Designing a minibinder against an Acinetobacter tlde1 domain-containing protein

The target is a tlde1 domain-containing protein from Acinetobacter.

Target sequence: MIIKDAQTKEVITIRNVFTGGGADASGKVDFYGNALPKGSYYITENPRADGDQSWYGLLAIDEKIDDSHHIGAGFYRSGFRLHPGTISEGCVTVNKNALGGKNEWNKLDKFLKKAKTSEIEYEDKWYRRNKQLKLYGILVVK

Starting binder sequence: MSDSYDFQVEYEDGKLRALFPKNTSPRIKALFIRRVKEAYKAGPVIYAHIADDDDEEYEVYEVDLN

In silico complex, binder last:
């Protein structure tokens, strides 16, 4: 994963990133075919207050910004995050079992935390509409 | 509930490009360009890419950052 800061012009590479799979104890990833769909996503603070606040939200850029991703025919997926771990059901995951995996997450986290942030309007379908979330940037799945 | 759109963003050499699948309506293109432009102007923009080789054809638009 290549990350660019448009203001500082800094470019870094985060290794050992996967989506839709599971990592074994050796750090080898088996892919499940449930990767995060192609498109663009806001990188936000976790929109769930009861969730792990060290994880980041990945909210699809579309007509409404919420914690869901509709994939057609009434089928949808929700709760996409950017996080360290070994299992992804569509999250963008930094493989903590890979060589240097813990350091790769810390590198990513520090890069995002020092970036200038803004806020986006977020639609909370259950309790609060038009909530504000901290915005870090955009993640593109090609 | 969000609709799924295969929209791409490229940031290269100080230029921001929006990429759309063929047959994307003008209204949806305008919406996505506005969202990306607003995110860029509101603060520092981190552009993270999960790189893949993609043979899909896109319509490419340069986003006016001024």
């Amino acid at each position: 994963m290549i990350i660019k800061d448009a203001q500082t012009k800094e470019v870094i590479t985060i290794r050992n990133v996967f989506t839709g799979g599971g990592a074994d104890a050796s750090g080898k990833v088996d892919f499940y075919g449930n990767a995060l769909p192609k498109g663009s996503y806001y990188i936000t603070e976790n929109p769930r207050a009861d969730g792990d606040q060290s994880w980041y939200g990945l909210l699809a850029i579309d007509e409404k910004i919420d914690d869901s991703h509709h994939i057609g025919a009434g089928f949808y997926r929700s709760g996409f995050r950017l996080h360290p771990g070994t299992i992804s059901e569509g999250c963008v995951t930094v493989n903590k079992n890979a060589l240097g995996g813990k350091n790769e997450w810390n590198k990513l986290d520090k890069f995002l935390k020092k970036a200038k942030t803004s806020e986006i309007e977020y639609e909370d379908k259950w309790y609060r509409r038009n909530k504000q979330l901290k915005l870090y940037g955009i993640l593109v799945v090609k | 509930m969000s609709d799924s759109y295969d929209f791409q963003v490229e940031y290269e050499d100080g230029k921001l490009r929006a990429l759309f699948p063929k047959n994307t309506s003008p209204r949806i293109k305008a919406l996505f360009i506005r969202r990306v432009k607003e995110a860029y102007k509101a603060g520092p923009v981190i552009y993270a890419h999960i790189a893949d080789d993609d043979d899909e054809e896109y319509e490419v638009y340069e986003v006016d950052l001024n």

Every structure and binding effect described here is predicted by computation, not measured.

1. Q: What happens with phenylalanine in place of the binder's Ser4 and alanine in place of Pro44? A: The variant is predicted to weaken binding, so the starting design remains the template. Phe4 gains packing around the target's Lys38 and His70, while loop position 44 trades the target's Gln7 and Lys116 for Thr117, Leu135 and a backbone hydrogen bond to Gly137. These contacts do not explain the loss.

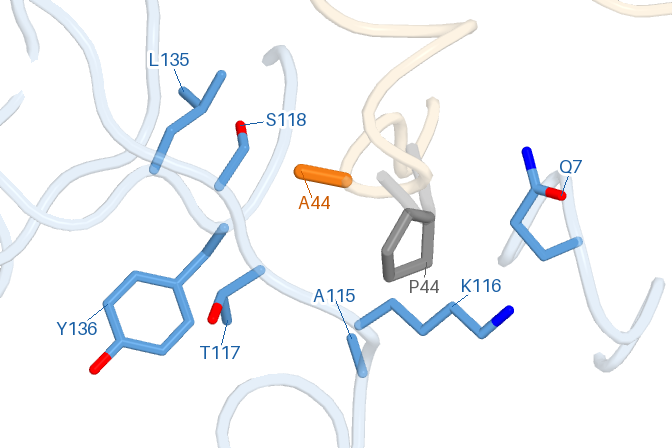
Alanine in place of Pro44 near the target's Lys116 and Leu135, with the old side chain gray, the new one orange and target residues blue. Only one of the repeated predictions is pictured each time, with dashes for its possible hydrogen bonds; a bond that most other predictions lack is treated as absent in the text.

2. Q: How does the binder fare with lysine in place of Val9, arginine in place of Tyr40 and phenylalanine in place of Tyr47? A: The combination is computed to be strongly unfavorable. No reliable bound structure emerges. Val9 and Tyr40 only graze the target, so the new charges may disturb the binder's own fold.

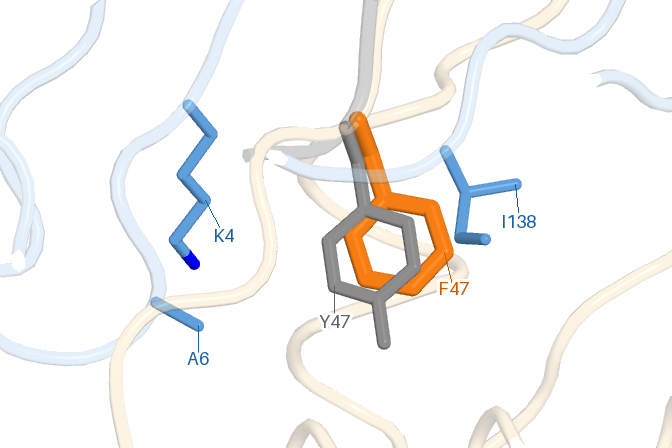
Phenylalanine in place of Tyr47, beside the target's Lys4, Ala6 and Ile138.

3. Q: What about valine in place of Tyr5 and threonine in place of Ile46? A: Predicted binding weakens. Ile46 sits in the binder's third strand and fills a largely hydrophobic target pocket. Smaller, more polar threonine still reaches the target's Ile3, Phe111 and Leu112 but no longer packs against Asp5, Ala115 or Tyr136. Val5 also gives up the target's Asp62, so either loss could matter.

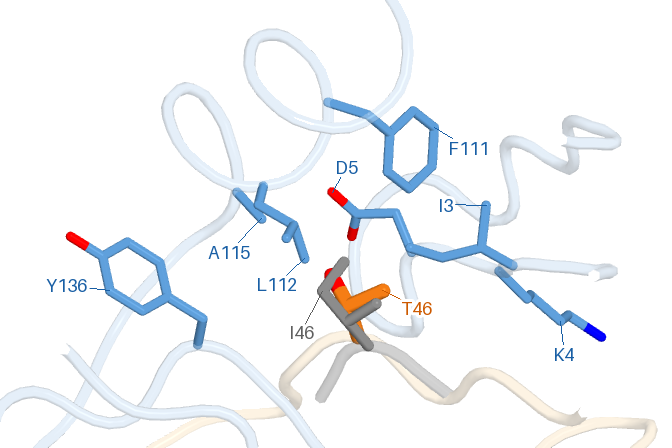
Threonine in place of Ile46, among the target's Ile3, Phe111 and Leu112.

4. Q: What follows from aspartate in place of both Glu10 and Arg35? A: The pair is predicted to weaken binding sharply. The complex cannot be modelled with confidence. In the template, Glu10 forms a salt bridge with the target's Lys142, and Arg35 reaches from the first helix to hydrogen-bond with the backbone of the target's Asp62 and Glu63. Aspartate would bring a like charge to that acidic loop.

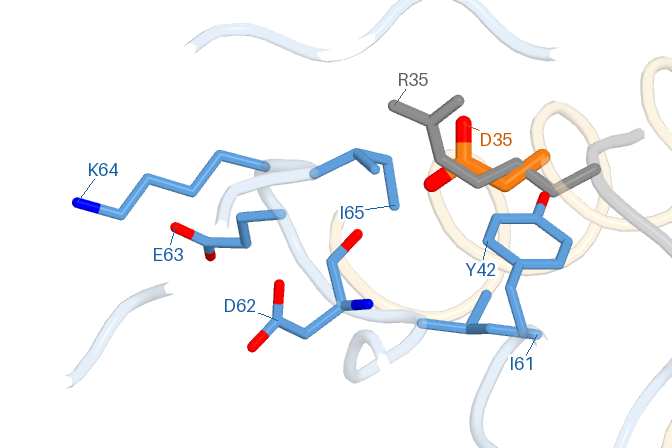
Aspartate in place of Arg35, by the target's Asp62 and Glu63.

5. Q: What do phenylalanine in place of Ile46 and serine in place of Ala48 do? A: They are computed to be unfavorable. Both positions leave their hydrophobic contacts and pair instead with the backbone of the target's Lys4 and Ile2, the former partners of binder residues 47 and 49. The strand appears to slip by one residue, perhaps because the ring is too bulky or serine too polar.

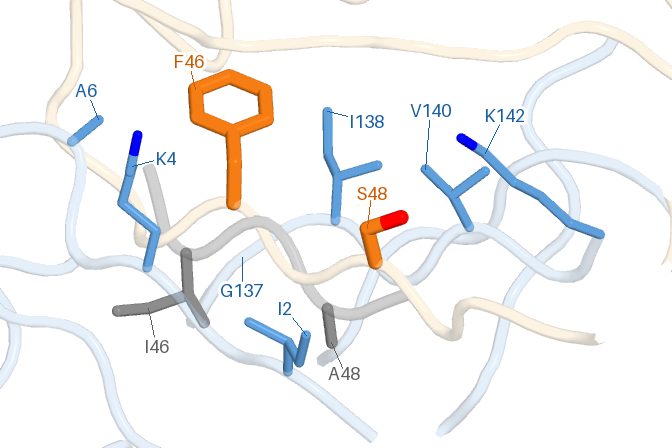
Phenylalanine in place of Ile46 and serine in place of Ala48, near the target's Ile2, Lys4 and Ile138.

6. Q: What comes of threonine in place of Asp6, tyrosine in place of Arg35 and glutamate in place of Ile50? A: Predicted binding falls steeply. The binder has no dependable placement. Arg35's charge is gone, and an acid replaces the isoleucine that lies against the target's hydrophobic Val92 and Val141. Either could be costly.

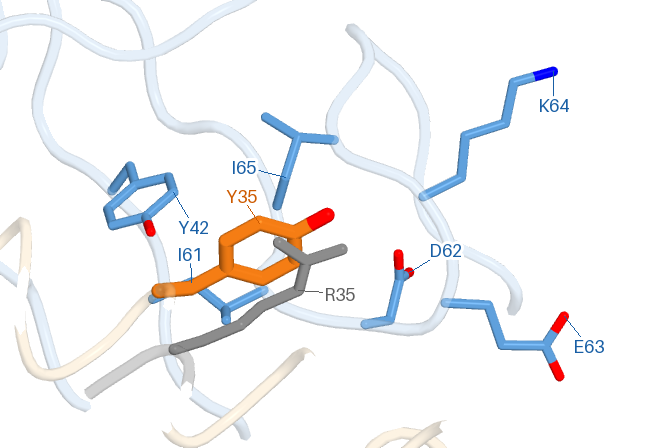
Tyrosine in place of Arg35, near the target's Ile61, Glu63 and Ile65.

7. Q: How about methionine in place of Phe32 and valine in place of Ile46? A: This variant is predicted to weaken binding. Met32, in the first helix, keeps the target's Ile61 but swaps Ser40 for Asp62. Val46 loses the same side-chain contacts as threonine did, hinting that the pocket needs filling as well as nonpolar character.

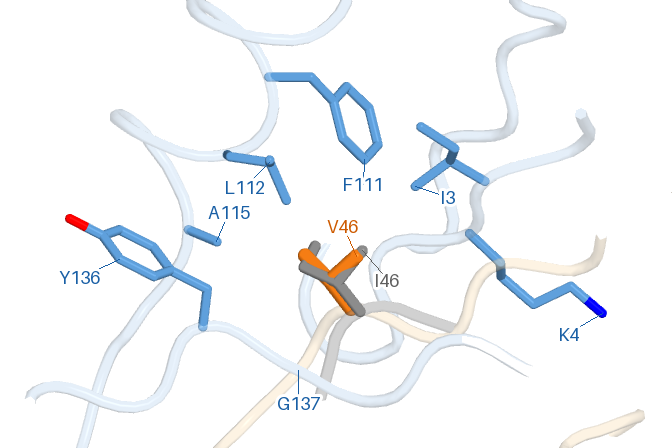
Valine in place of Ile46, with the target's Ile3, Phe111 and Leu112.

8. Q: What is the effect of phenylalanine in place of Ser4 and histidine in place of Val45? A: The pair is computed to be favorable and becomes the template. His45 keeps the backbone hydrogen bond to the target's Ala6 and adds packing against Ala6 and Gln7. Phe4 settles against the target's Pro37, Tyr41, His69 and Phe80. Both rings plausibly cover more surface, though Phe4 also appeared in the weaker first variant.

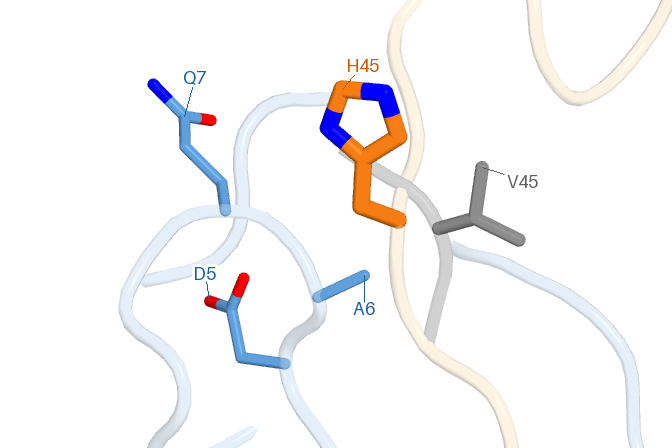
Histidine in place of Val45, beside the target's Ala6 and Gln7.

9. Q: What results from asparagine in place of Phe7, valine in place of Ala39 and alanine in place of Pro44? A: The trio is predicted to strengthen binding, and all three carry forward. Where Ala39 hardly reached, Val39 extends from the helix to the target's Tyr42, Leu135, Gly137 and Ile138, a good match for a nonpolar side chain. Asn7 preserves the backbone bonds to the target's Ser40, and Ala44 stays against its Leu135 and Tyr136. Valine is a plausible contributor, but is not tested alone.

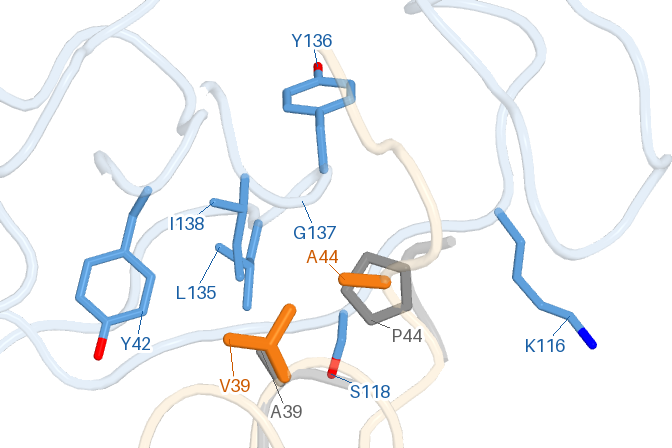
Alanine in place of Pro44 and valine in place of Ala39, near the target's Tyr42, Leu135 and Ile138.

10. Q: What about lysine in place of Phe4, tryptophan in place of Glu10 and threonine in place of His45? A: The result is computed to be highly unfavorable. No trustworthy complex forms. The mutations remove the acid paired with the target's Lys142 and both recently added rings, including Phe4, which now rests on the target's Ile61, Asp62 and Glu63.

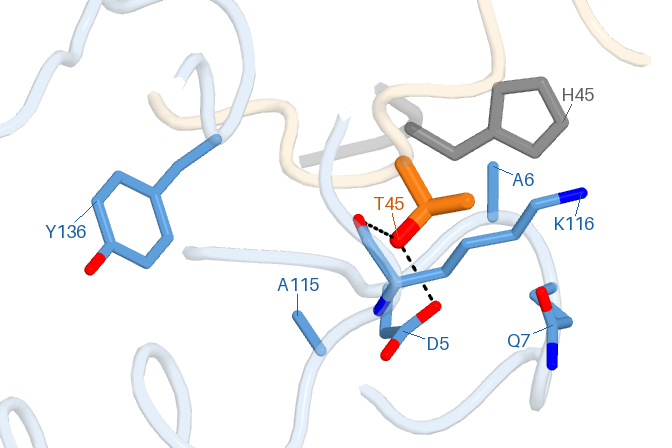
Threonine in place of His45, near the target's Ala6, Gln7 and Tyr136.

11. Q: What happens with tryptophan in place of Val9 and tyrosine in place of Ile46? A: Binding is predicted to weaken greatly. The binder's position becomes uncertain. Val9 lies against the target's Ile138 and Ile46 already fills its pocket, so large rings may crowd either site.

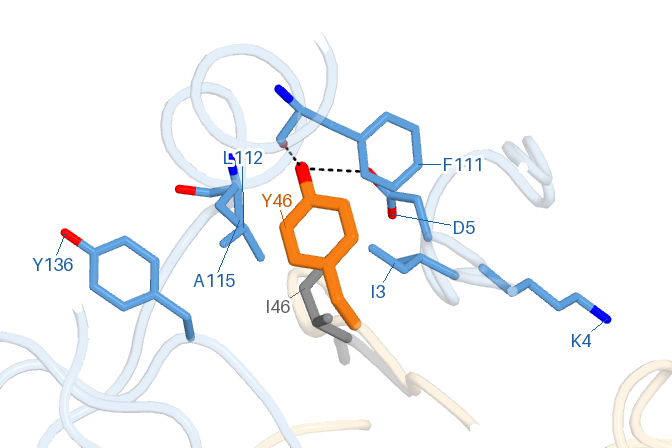
Tyrosine in place of Ile46, by the target's Ile3, Phe111 and Tyr136.

12. Q: How do methionine in place of Glu10 and isoleucine in place of Arg35 fare? A: They are computed to be very unfavorable. Met10 loses the salt bridge and makes no stable contact. Ile35 keeps only the target's Ile61, losing Ile65 and the hydrogen bonds to the acidic loop. Nonpolar side chains seem poor substitutes for these charges.

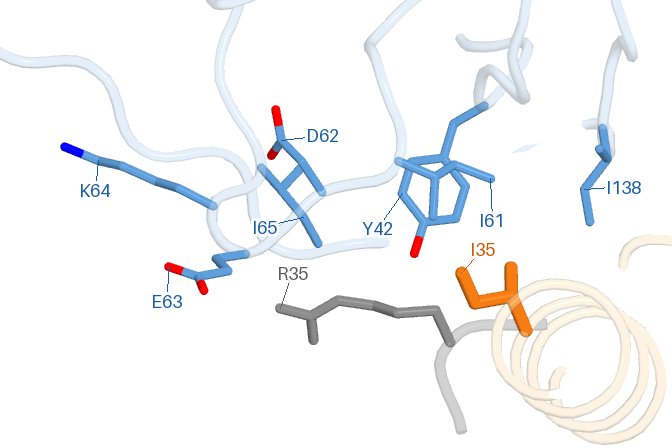
Isoleucine in place of Arg35, near the target's Ile61 and Ile65.

13. Q: What do asparagine in place of Asp6 and phenylalanine in place of Tyr47 bring? A: The variant is predicted to strengthen binding and is the new template. Asn6 still meets the target's Lys38, and Phe47 still meets its Lys4, Ala6 and Ile138. Shedding a hydroxyl may suit the nonpolar Ala6 and Ile138, but the unchanged contacts leave the gain unexplained.

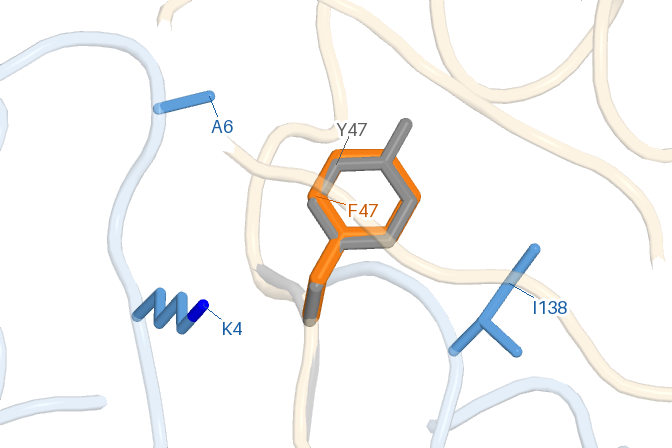
Phenylalanine in place of Tyr47, with the target's Lys4, Ala6 and Ile138.

14. Q: What follows from aspartate in place of Phe4 and tyrosine in place of Phe47? A: Predicted binding weakens. Tyr47 makes the same contacts, but Asp4 leaves the target's Asp62 and Glu63, possibly through charge repulsion. The binder's neighboring Tyr5 and Asn6 also lose interactions with the target's Lys38.

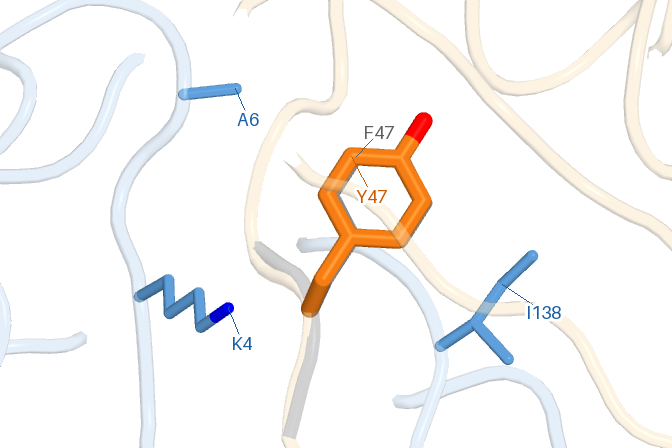
Tyrosine in place of Phe47, beside the target's Lys4, Ala6 and Ile138.

15. Q: What about aspartate in place of Phe4, leucine in place of Gln8 and glycine in place of Ala42? A: This set is computed to be unfavorable. Leu8 adds the target's Gly39 and Lys142 to its Val140 contact, and position 42 remains marginal. Asp4 again detaches and the same interactions with the target's Lys38 vanish, casting suspicion on the aspartate.

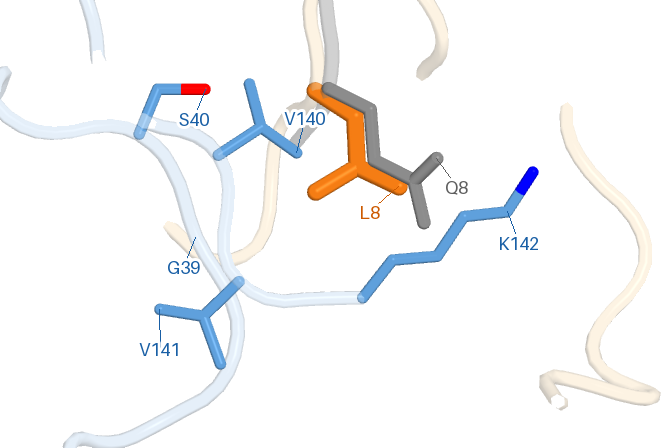
Leucine in place of Gln8, near the target's Gly39, Val140 and Lys142.

16. Q: What comes of methionine in place of both Phe4 and Ala48, with tyrosine in place of Phe47? A: The variant is predicted to weaken binding. Met4 shifts toward the target's Ile61, and Tyr47 keeps its partners. Met48 reaches deeper, to the target's Ile43, Leu82 and Leu112, but the binder's Ile46 and His49 lose packing. The longer side chain may push its own strand out of position.

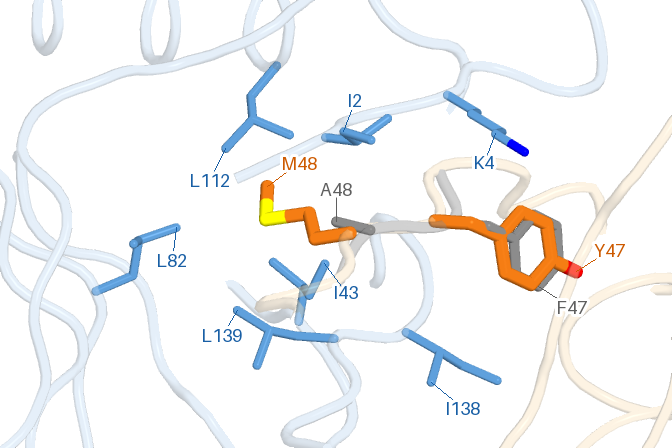
Methionine in place of Ala48 and tyrosine in place of Phe47, with the target's Ile43, Leu112 and Ile138.

17. Q: How does the binder do with phenylalanine in place of Tyr5 and glutamine in place of His49? A: The mutations are computed to be unfavorable. Phe5 moves from the target's Lys38 to His69. Gln49 gains a hydrogen bond to the target's Lys142 but stops packing against Ile2 and Val140, which a flat ring may cover better.

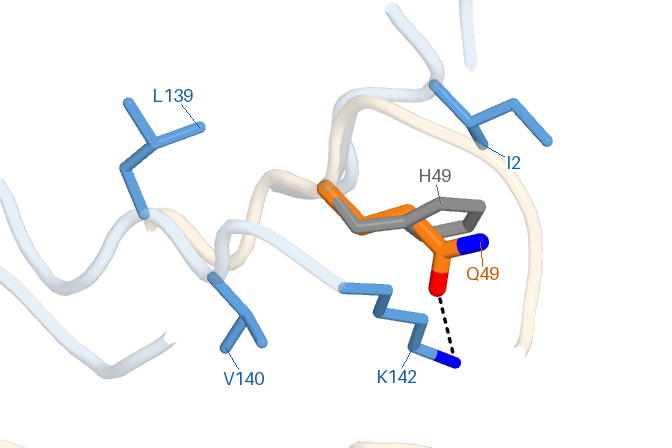
Glutamine in place of His49, among the target's Ile2, Val140 and Lys142.

18. Q: What is the effect of tyrosine in place of Asn7, proline in place of Val39 and aspartate in place of Glu56? A: Together they are predicted to weaken binding. Tyr7 keeps the backbone bonds to the target's Ser40, and position 56 stays peripheral. Pro39 loses the target's Gly137 and Ile138 and, lacking a backbone NH, may strain the helix.

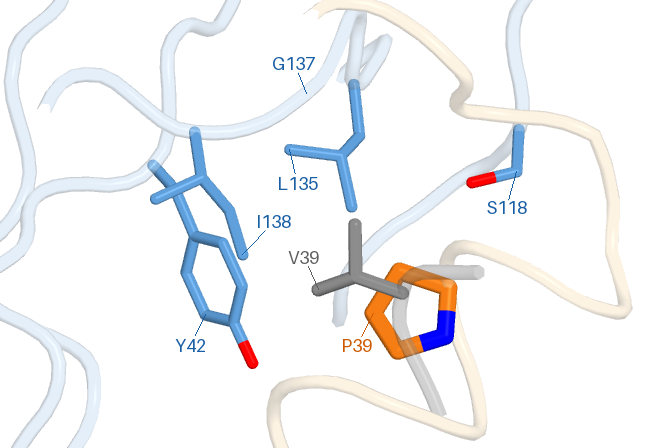
Proline in place of Val39, near the target's Tyr42, Leu135 and Ile138.

19. Q: What happens with aspartate in place of Gln8 and glycine in place of His49? A: The pair is computed to be strongly unfavorable. Both positions stop packing against the target's Val140, and Gly49 retains only its backbone bond to the target's Ile2. Glycine probably also loosens the strand, and the binder's Phe4 and Tyr5 lose their packing too.

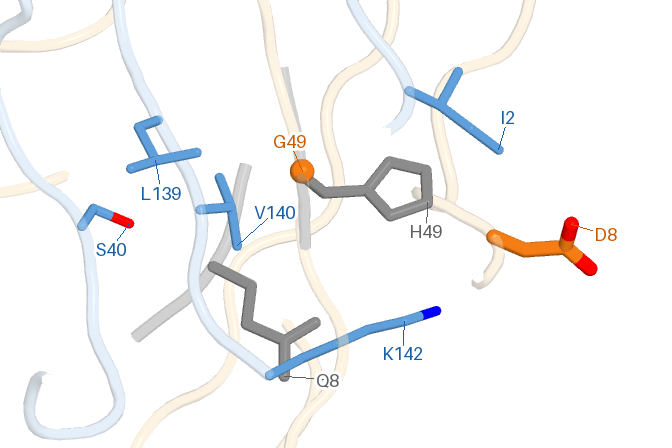
Glycine in place of His49 and aspartate in place of Gln8, near the target's Ile2, Val140 and Lys142.

The best design is variant 13, which carries Phe4, Asn6, Asn7, Val39, Ala44, His45 and Phe47. It is predicted to bind far more strongly than the starting design, with a confidently modelled interface.

Final sequence: MSDFYNNQVEYEDGKLRALFPKNTSPRIKALFIRRVKEVYKAGAHIFAHIADDDDEEYEVYEVDLN

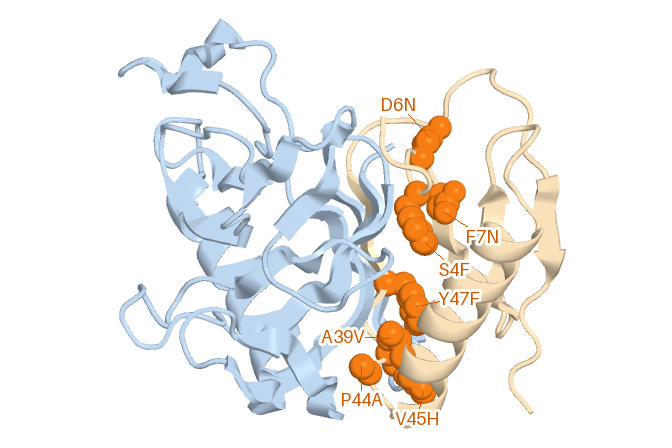
The final complex, with the target pale blue, the binder pale orange and side chains that differ from the start as orange spheres.

The predictions favor a binder whose residues 45 to 50 pair through their backbone with two target segments, Ile2 to Ala6 and Tyr136 to Lys142. On one face, they favor medium-sized aliphatic Ile46, small Ala48 and hydrophobic Ile50. On the other, they favor rings at 45, 47 and 49. The binder's helix contributes Val39 against the target's Leu135 and Ile138, Phe32 against Ile61, and Arg35 at the acidic loop. Binder Glu10 complements the target's Lys142, while Phe4 is retained despite shifting between partners.

Because mutations come in groups, individual effects remain inferences. Still, the predictions argue against shrinking or enlarging residue 46, removing the charge at 10 or 35, placing an acid at 4, or putting proline at 39 or glycine at 49.